# Fitting a minibinder around a leucine on an acetyltransferase

A leucine juts from near the end of a helix in spermine/spermidine N-acetyltransferase from Lactobacillaceae, offering a partner a hydrophobic knob to fold around. This enzyme is our target, and the binder is a 67-residue miniprotein.

Target sequence: MYMKELSVSDVTELQKICVDTFYDAFATYNTAENMSLYLDRQYNLEKLISELKNKNTYFYFIFDDDHGAVGYLKLNTADAQSENTFKDALEIERIYIRHAFQNQGLGEILYNIAKTKATLLGKKQVWLGVWEYNQTAITFYQHYGFEFAGSRTVHLGDAPQIDLLMVKHL

Starting binder sequence: MKTEKEVEQEMVDFIEENGMPKYLVETLKKLLQEEDIGKEKLKDFPEENIEQVLHFYFEYQIAKLKQ

Modelled complex:
Amino acid sequence: MYMKELSVSDVTELQKICVDTFYDAFATYNTAENMSLYLDRQYNLEKLISELKNKNTYFYFIFDDDHGAVGYLKLNTADAQSENTFKDALEIERIYIRHAFQNQGLGEILYNIAKTKATLLGKKQVWLGVWEYNQTAITFYQHYGFEFAGSRTVHLGDAPQIDLLMVKHL
Amino acid sequence: MKTEKEVEQEMVDFIEENGMPKYLVETLKKLLQEEDIGKEKLKDFPEENIEQVLHFYFEYQIAKLKQ
Repeated sequence: MYMKELSVSDVTELQKICVDTFYDAFATYNTAENMSLYLDRQYNLEKLISELKNKNTYFYFIFDDDHGAVGYLKLNTADAQSENTFKDALEIERIYIRHAFQNQGLGEILYNIAKTKATLLGKKQVWLGVWEYNQTAITFYQHYGFEFAGSRTVHLGDAPQIDLLMVKHL
Repeated sequence: MKTEKEVEQEMVDFIEENGMPKYLVETLKKLLQEEDIGKEKLKDFPEENIEQVLHFYFEYQIAKLKQ
């Protein structure tokens, strides 16, 4: 098992795991139309290529020798962040581990990679947005010392949802 | 498969080969062990070397899980 930082040559595999993970997380809560609209808007190849070329956006895979990409991490800094409220910050936009590989400490490892990168970049804080009803994720981040710092409305297709903003000072 | 100690030694060697400040050795050892490293000690860390440090961290944590 190994970690890889992604480049543009990885875009097709990145699209697949992004689509798979989004479906796993949200398909039961949303219409097929809203899922399709979001996937087409957020995970099209042109957008992913642009993000892979952005020097302030970082993608990592965890690879298993037999199963390929079993997890990924998406981090944003500076003007690549989805909010500009948090100064000198690193945003954890995505942490995902495929279900078969969960509960093996890999989620904690990916979080600690994000925290370590923020520390090595000299950032003062790490932040994220999490769906208000995702209690499992909220509990996970509270365990690592994240605190609530506001909320925002996000759209999944045409459906409004509330994300809670959480922040940890380093 | 590499052991925790082998990964740690490779990181120490990397720091020395790249002329990085010696105080970073202890700071990065604490990082591998998930200990508090103090935020001001790493602000001078060369950004071009960050990704290699993250790879050492990942290898160390995987070695730890397999033991």

That leucine is target L120. At the start, binder L42, F45, I50 and V53 surround it, while the binder's third helix extends past target I113 and I109. All structures and binding effects here are computed, and none has been measured.

Each variant makes one replacement in the parent, the best binder so far.

## E34G

What happens when a binder loop glutamate becomes glycine?

Result: Predicted affinity increases, and E34G joins the parent. The glutamate has no stable contact with the target, whereas the glycine backbone hydrogen-bonds to target K115. Glycine allows backbone angles that other residues resist, which may let the loop turn toward the lysine.

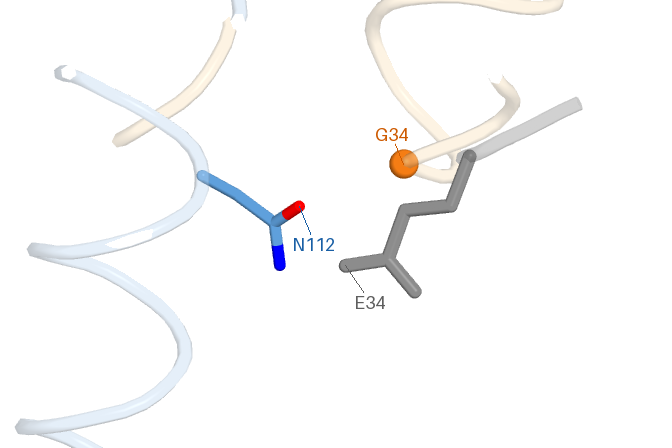
E34G near target N112, with the old side chain in gray, the new residue in orange and the target in blue. Here and below, any dashes link polar atoms that lie close in one sampled model; the discussion ignores those that don't recur across predictions.

## E51D

Does it matter if an acidic side chain in helix 3 gets shorter?

Result: Predicted affinity holds steady, so the parent keeps E51. Both acids hydrogen-bond to target Y60, form a salt bridge with K117 and lie near the like charge of E5. Aspartate appears to reach far enough to do the same job.

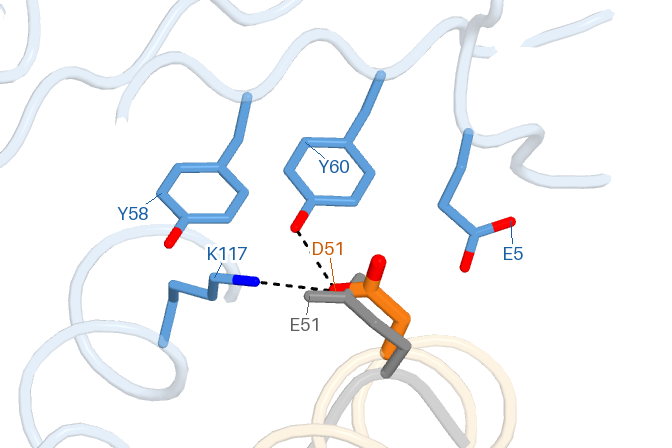
E51D with target E5, Y58, Y60 and K117.

## K66Q

What if the lysine near the end of helix 3 becomes a neutral glutamine?

Result: There is little change in predicted affinity, and K66 stays. The lysine only grazes target M1 and the glutamine finds no lasting partner, so little seems to be at stake here.

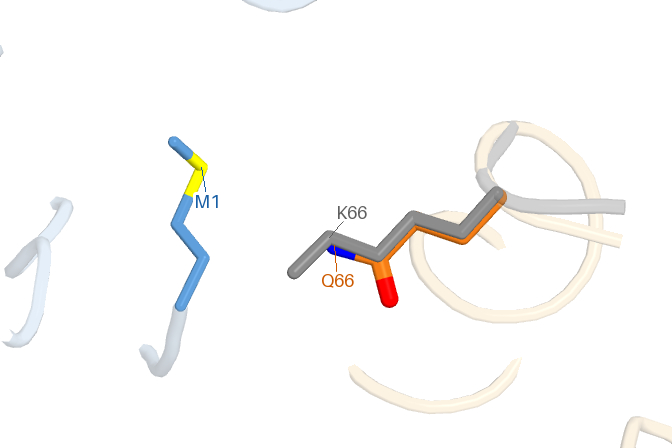
K66Q beside target M1.

## F45V

How does a small, branched valine compare with a phenylalanine in the binder's loop?

Result: The replacement increases predicted affinity and is carried forward. Either side chain rests against target L120, but with valine, binder K39 also meets target T119. The smaller residue may help the loop settle against the target helix.

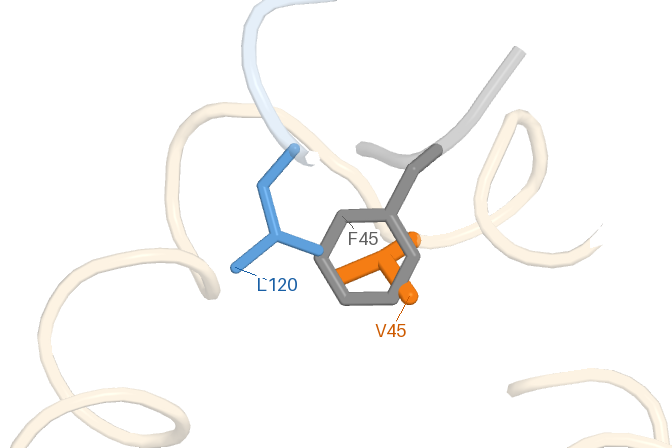
F45V next to target L120.

## K39D

What does reversing a charge in the same loop do?

Result: Predicted affinity decreases, and the parent retains K39. Lysine lies along target T119 and G122, while the shorter aspartate reaches only T119. Lost reach is a plausible cause, though this variant cannot separate length from charge.

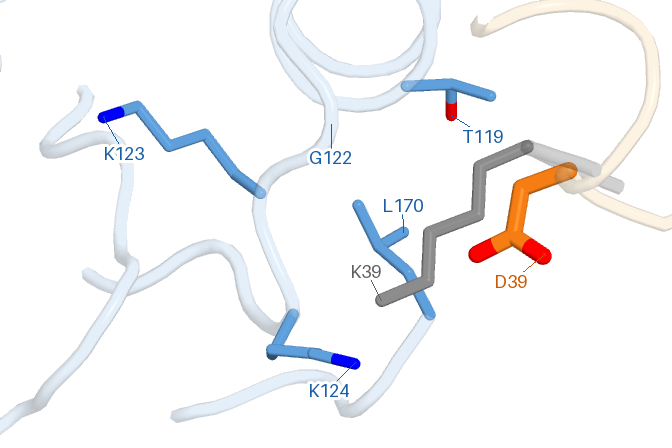
K39D with target T119, G122, K123, K124 and L170.

## I50L

Does swapping an isoleucine in helix 3 for its isomer make a difference?

Result: Predicted affinity decreases sharply, so I50 remains. Isoleucine touches target L120 and L121, and leucine keeps only L120. Leucine branches farther from the backbone and may fit awkwardly, but the contacts alone do not explain so large a drop.

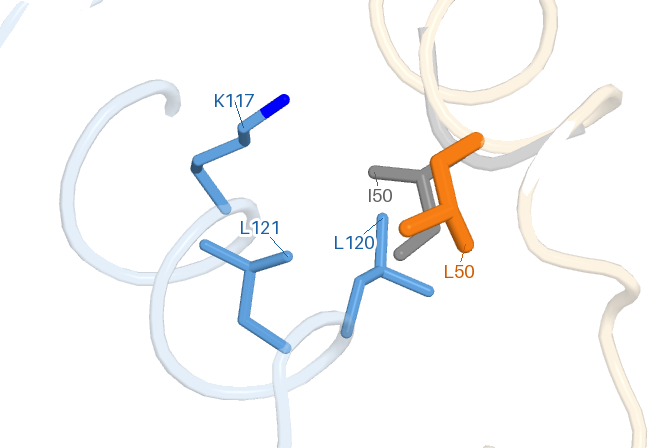
I50L with target K117, L120 and L121.

## H55K

What follows when lysine takes the place of a histidine in helix 3?

Result: Predicted affinity is about the same, and the parent is unchanged. Histidine leans on target M3 and hydrogen-bonds to its backbone, whereas lysine just brushes it. That hydrogen bond apparently adds little overall.

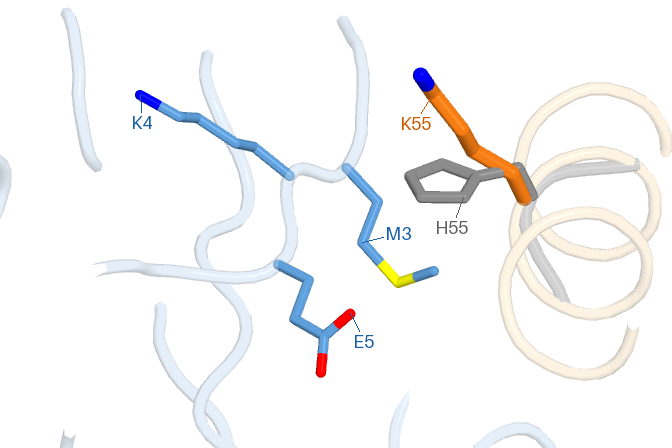
H55K alongside target M3, K4 and E5.

## L31N

How does the binder respond to a polar asparagine in place of a helix 2 leucine?

Result: A large decrease in predicted affinity leaves L31 in place. Leucine sits against target T116, but asparagine makes no dependable contact. The salt bridge from binder D36 to target K115 also goes, as do the contact of binder I50 with target L121 and the hydrogen bond from binder H55 to target M3. Such scattered losses suggest that L31 helps position the whole binder.

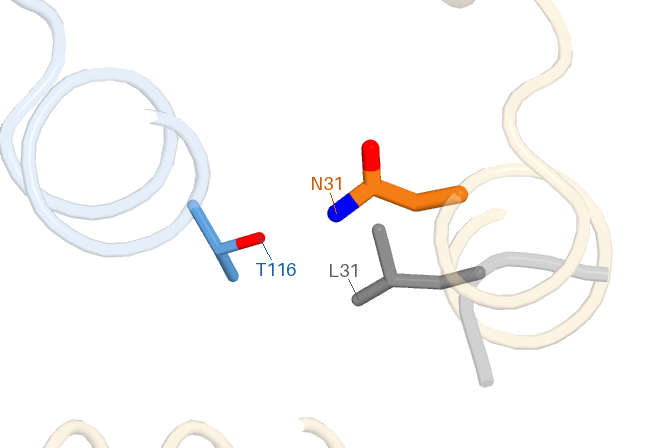
L31N opposite target T116.

## L42Y

What comes of putting tyrosine at a loop leucine?

Result: This variant decreases predicted affinity and is set aside. Both residues contact target T119 and L120, but with tyrosine, binder K39 loses its contact with T119. The larger ring may push the loop out of position.

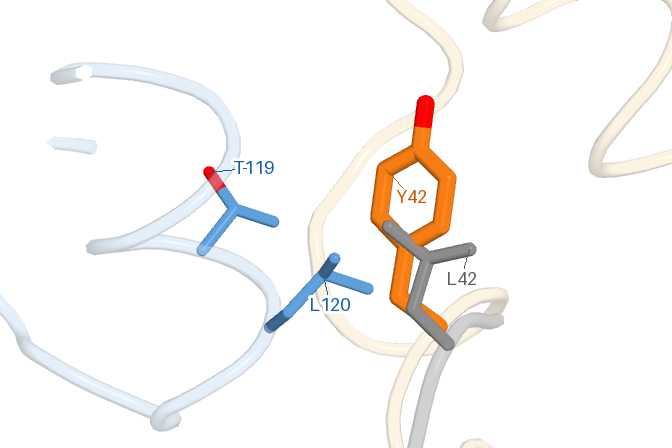
L42Y with target T119 and L120.

## I50W

What does tryptophan, the largest side chain, do at position 50 of helix 3?

Result: Predicted affinity hardly moves, and the parent keeps isoleucine. Tryptophan preserves the contacts with target L120 and L121, although binder V45 and V53 come away from L120, and binder L54 from target K117. The broad ring may make up for the packing it displaces.

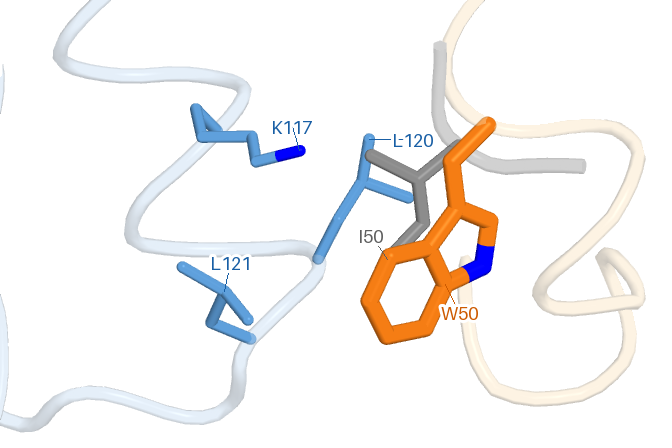
I50W with target K117, L120 and L121.

## L31A

What if the helix 2 leucine is trimmed to alanine?

Result: Predicted affinity decreases steeply, and L31 is retained. Alanine loses the contact with target T116, and the salt bridge between binder D36 and target K115 disappears again. Since alanine is nonpolar and suits helices, the problem it shares with asparagine is probably the absence of leucine's hydrophobic bulk.

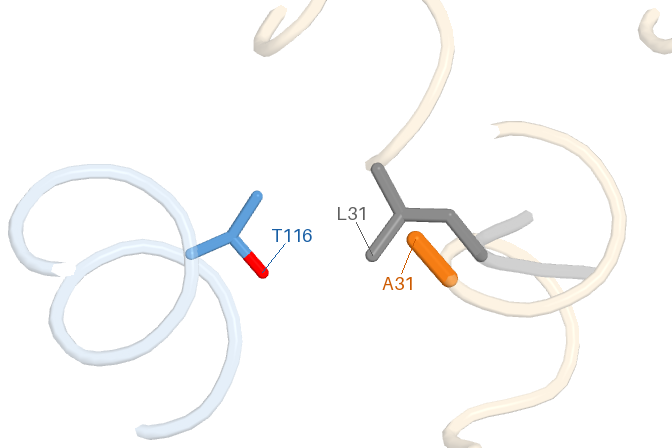
L31A opposite target T116.

## L54N

How does asparagine fare in place of a leucine midway along helix 3?

Result: It decreases predicted affinity, so L54 stays. Leucine nestles among target I113, T116 and K117. Asparagine keeps I113 and T116, even hydrogen-bonding to the I113 backbone, but loses K117. The new bond probably does not repay the cost of taking an amide out of water and giving up nonpolar surface.

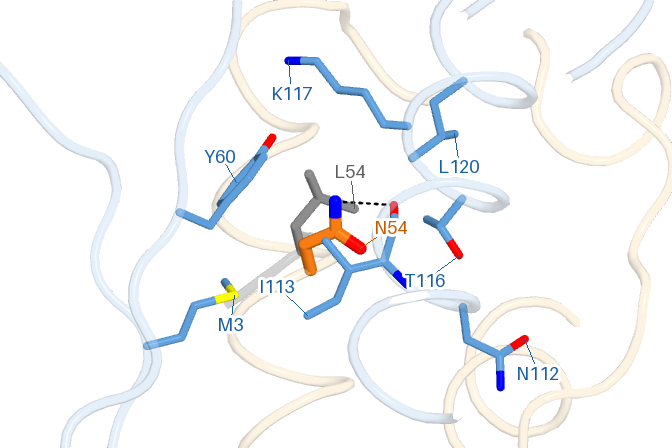
L54N among target M3, Y60, N112, I113, T116, K117 and L120.

## F58L

What is the effect of exchanging an aromatic ring in helix 3 for leucine?

Result: Predicted affinity decreases, and the parent keeps F58. The ring spans target M1, Y2, M3, I62 and I109. Leucine picks up target I113 but lets go of M1 and I109, suggesting that a wide, flat side chain better connects the target's N-terminus to its helix.

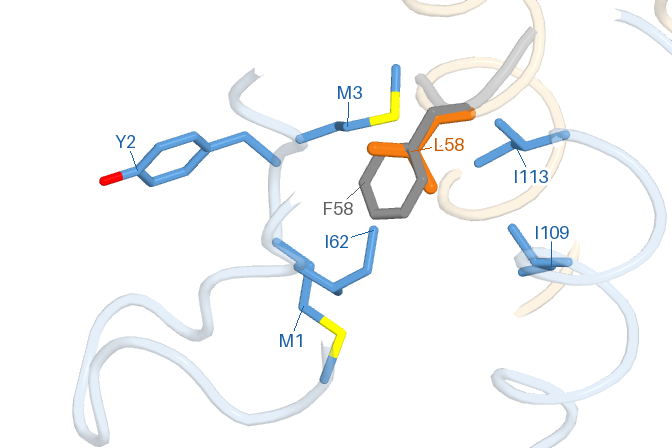
F58L among target M1, Y2, M3, I62, I109 and I113.

## I50S

What happens with a small, polar serine at position 50 of helix 3?

Result: Predicted affinity is essentially unchanged, and I50 stays. Serine touches target L120 but not L121, just as leucine does. Losing L121 therefore cannot by itself explain the I50L outcome, which more likely reflects something particular to leucine's shape.

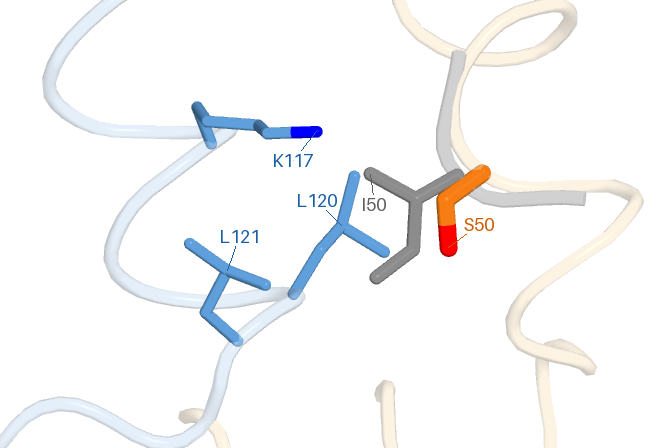
I50S with target K117, L120 and L121.

## Y57Q

How does glutamine compare with a tyrosine in helix 3?

Result: Predicted affinity increases, and Y57Q enters the parent. Glutamine keeps tyrosine's contacts with target N112 and I113 and adds a hydrogen bond to T116. A flexible amide seems well matched to these polar groups on the target helix.

The binder's loop may contribute too. D36 gains a salt bridge to target K168, K39 hydrogen-bonds to the backbone of target G122, and the G34 bond to target K115, which has lapsed in the parent, returns. In exchange, binder K39 leaves target T119 and binder F58 leaves target M1.

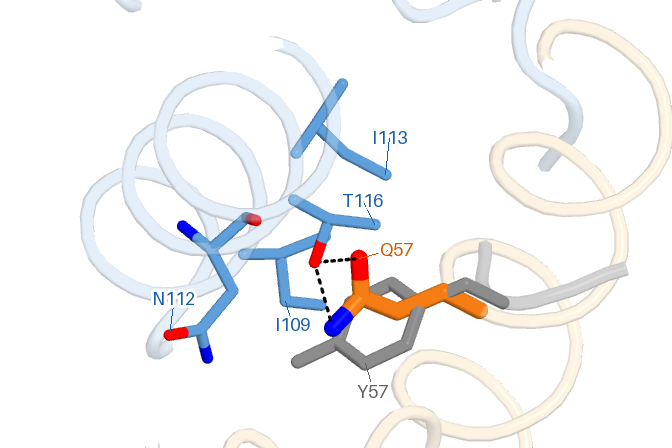
Y57Q with target I109, N112, I113 and T116.

## L42E

What does a negative charge do at loop position 42?

Result: The variant shows a decrease in predicted affinity and is not kept. Like leucine, glutamate contacts target T119 and L120, but binder K39 loses its hold on target G122. A carboxylate is probably a poor neighbor for L120 and may unsettle the loop.

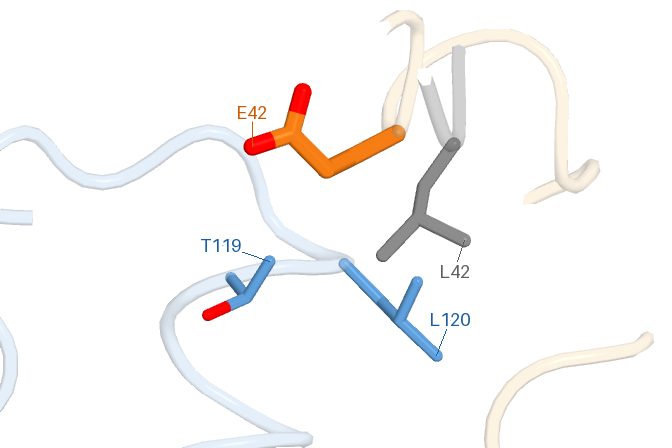
L42E with target T119 and L120.

## H55R

Does arginine at position 55 of helix 3 change anything?

Result: Predicted affinity stays level, so H55 remains. Arginine gives up the hydrogen bond to the backbone of target M3 and only skims that residue. As with lysine, the histidine's contacts appear dispensable.

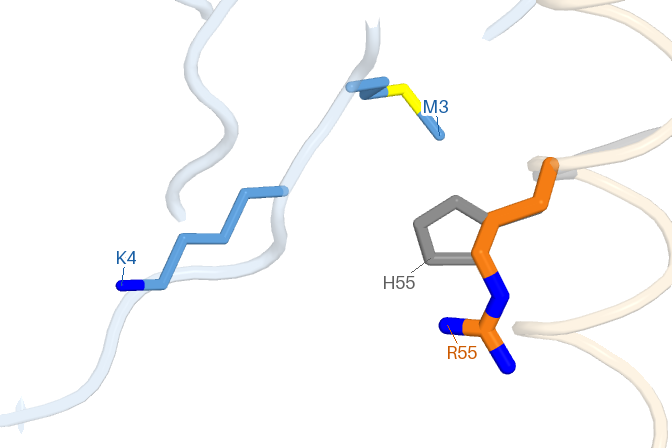
H55R alongside target M3 and K4.

## E51N

What if position 51 of helix 3 trades its acid for a neutral amide?

Result: No clear shift in predicted affinity follows, and E51 is retained. Asparagine loses the salt bridge to target K117 but hydrogen-bonds to both Y60 and E5. Relief from repulsion by target E5 may offset the lost attraction.

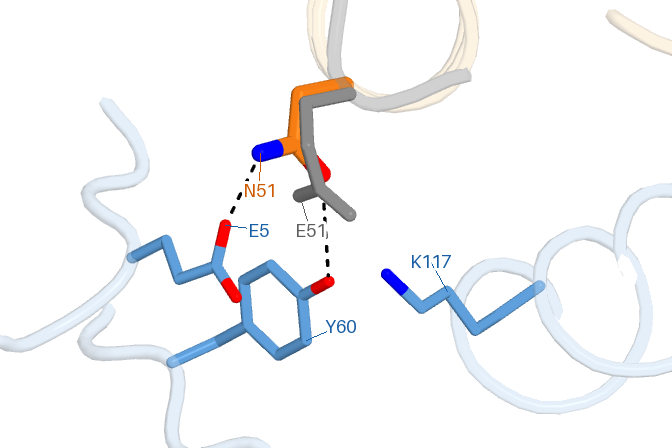
E51N with target E5, Y60 and K117.

## L54R

How does a long, positively charged arginine fare at position 54 of helix 3?

Result: Predicted affinity decreases greatly, and the parent keeps L54. In this parent, leucine fits among target Y60, I113, T116 and K117. The arginine variant cannot be placed reliably, so its contacts are unknown. Crowding and a partly buried charge near target K117 are possible causes.

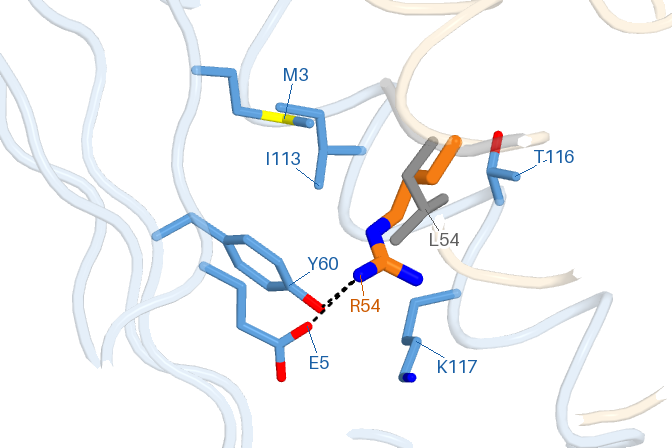
L54R with target M3, E5, Y60, I113, T116 and K117.

## E34G, F45V and Y57Q together

The best design of the series carries E34G, F45V and Y57Q. Its predicted affinity is far higher than that of the starting binder, and its interface is modelled with confidence.

Final binder sequence: MKTEKEVEQEMVDFIEENGMPKYLVETLKKLLQGEDIGKEKLKDVPEENIEQVLHFQFEYQIAKLKQ

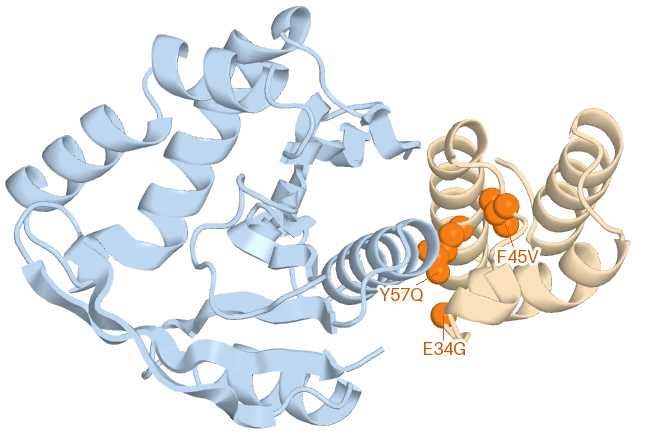
The final complex, with the target in pale blue, the binder in pale orange and the replacements E34G, F45V and Y57Q as orange spheres.

## What this target wants from a binder

The predictions favor hydrophobic side chains along the target helix: binder L31 against target T116, binder L54 among target Y60, I113, T116 and K117, and binder L42 against target T119 and L120. Binder F58 extends this surface to the target's N-terminal strand, where its ring does better than leucine.

Around that core, they favor a binder loop with glycine at 34, lysine at 39 and a compact valine at 45, plus a glutamine at 57 that can hydrogen-bond to target T116. Binder positions 51, 55 and 66 tolerate the replacements tried, even where a salt bridge or hydrogen bond is lost.

The changes to avoid, by these predictions, are small or polar residues at binder position 31, polar or charged ones at 54, tyrosine or glutamate at 42, and aspartate at 39. Position 50 accepts isoleucine, tryptophan or serine but not leucine, so even a conservative-looking replacement deserves its own check.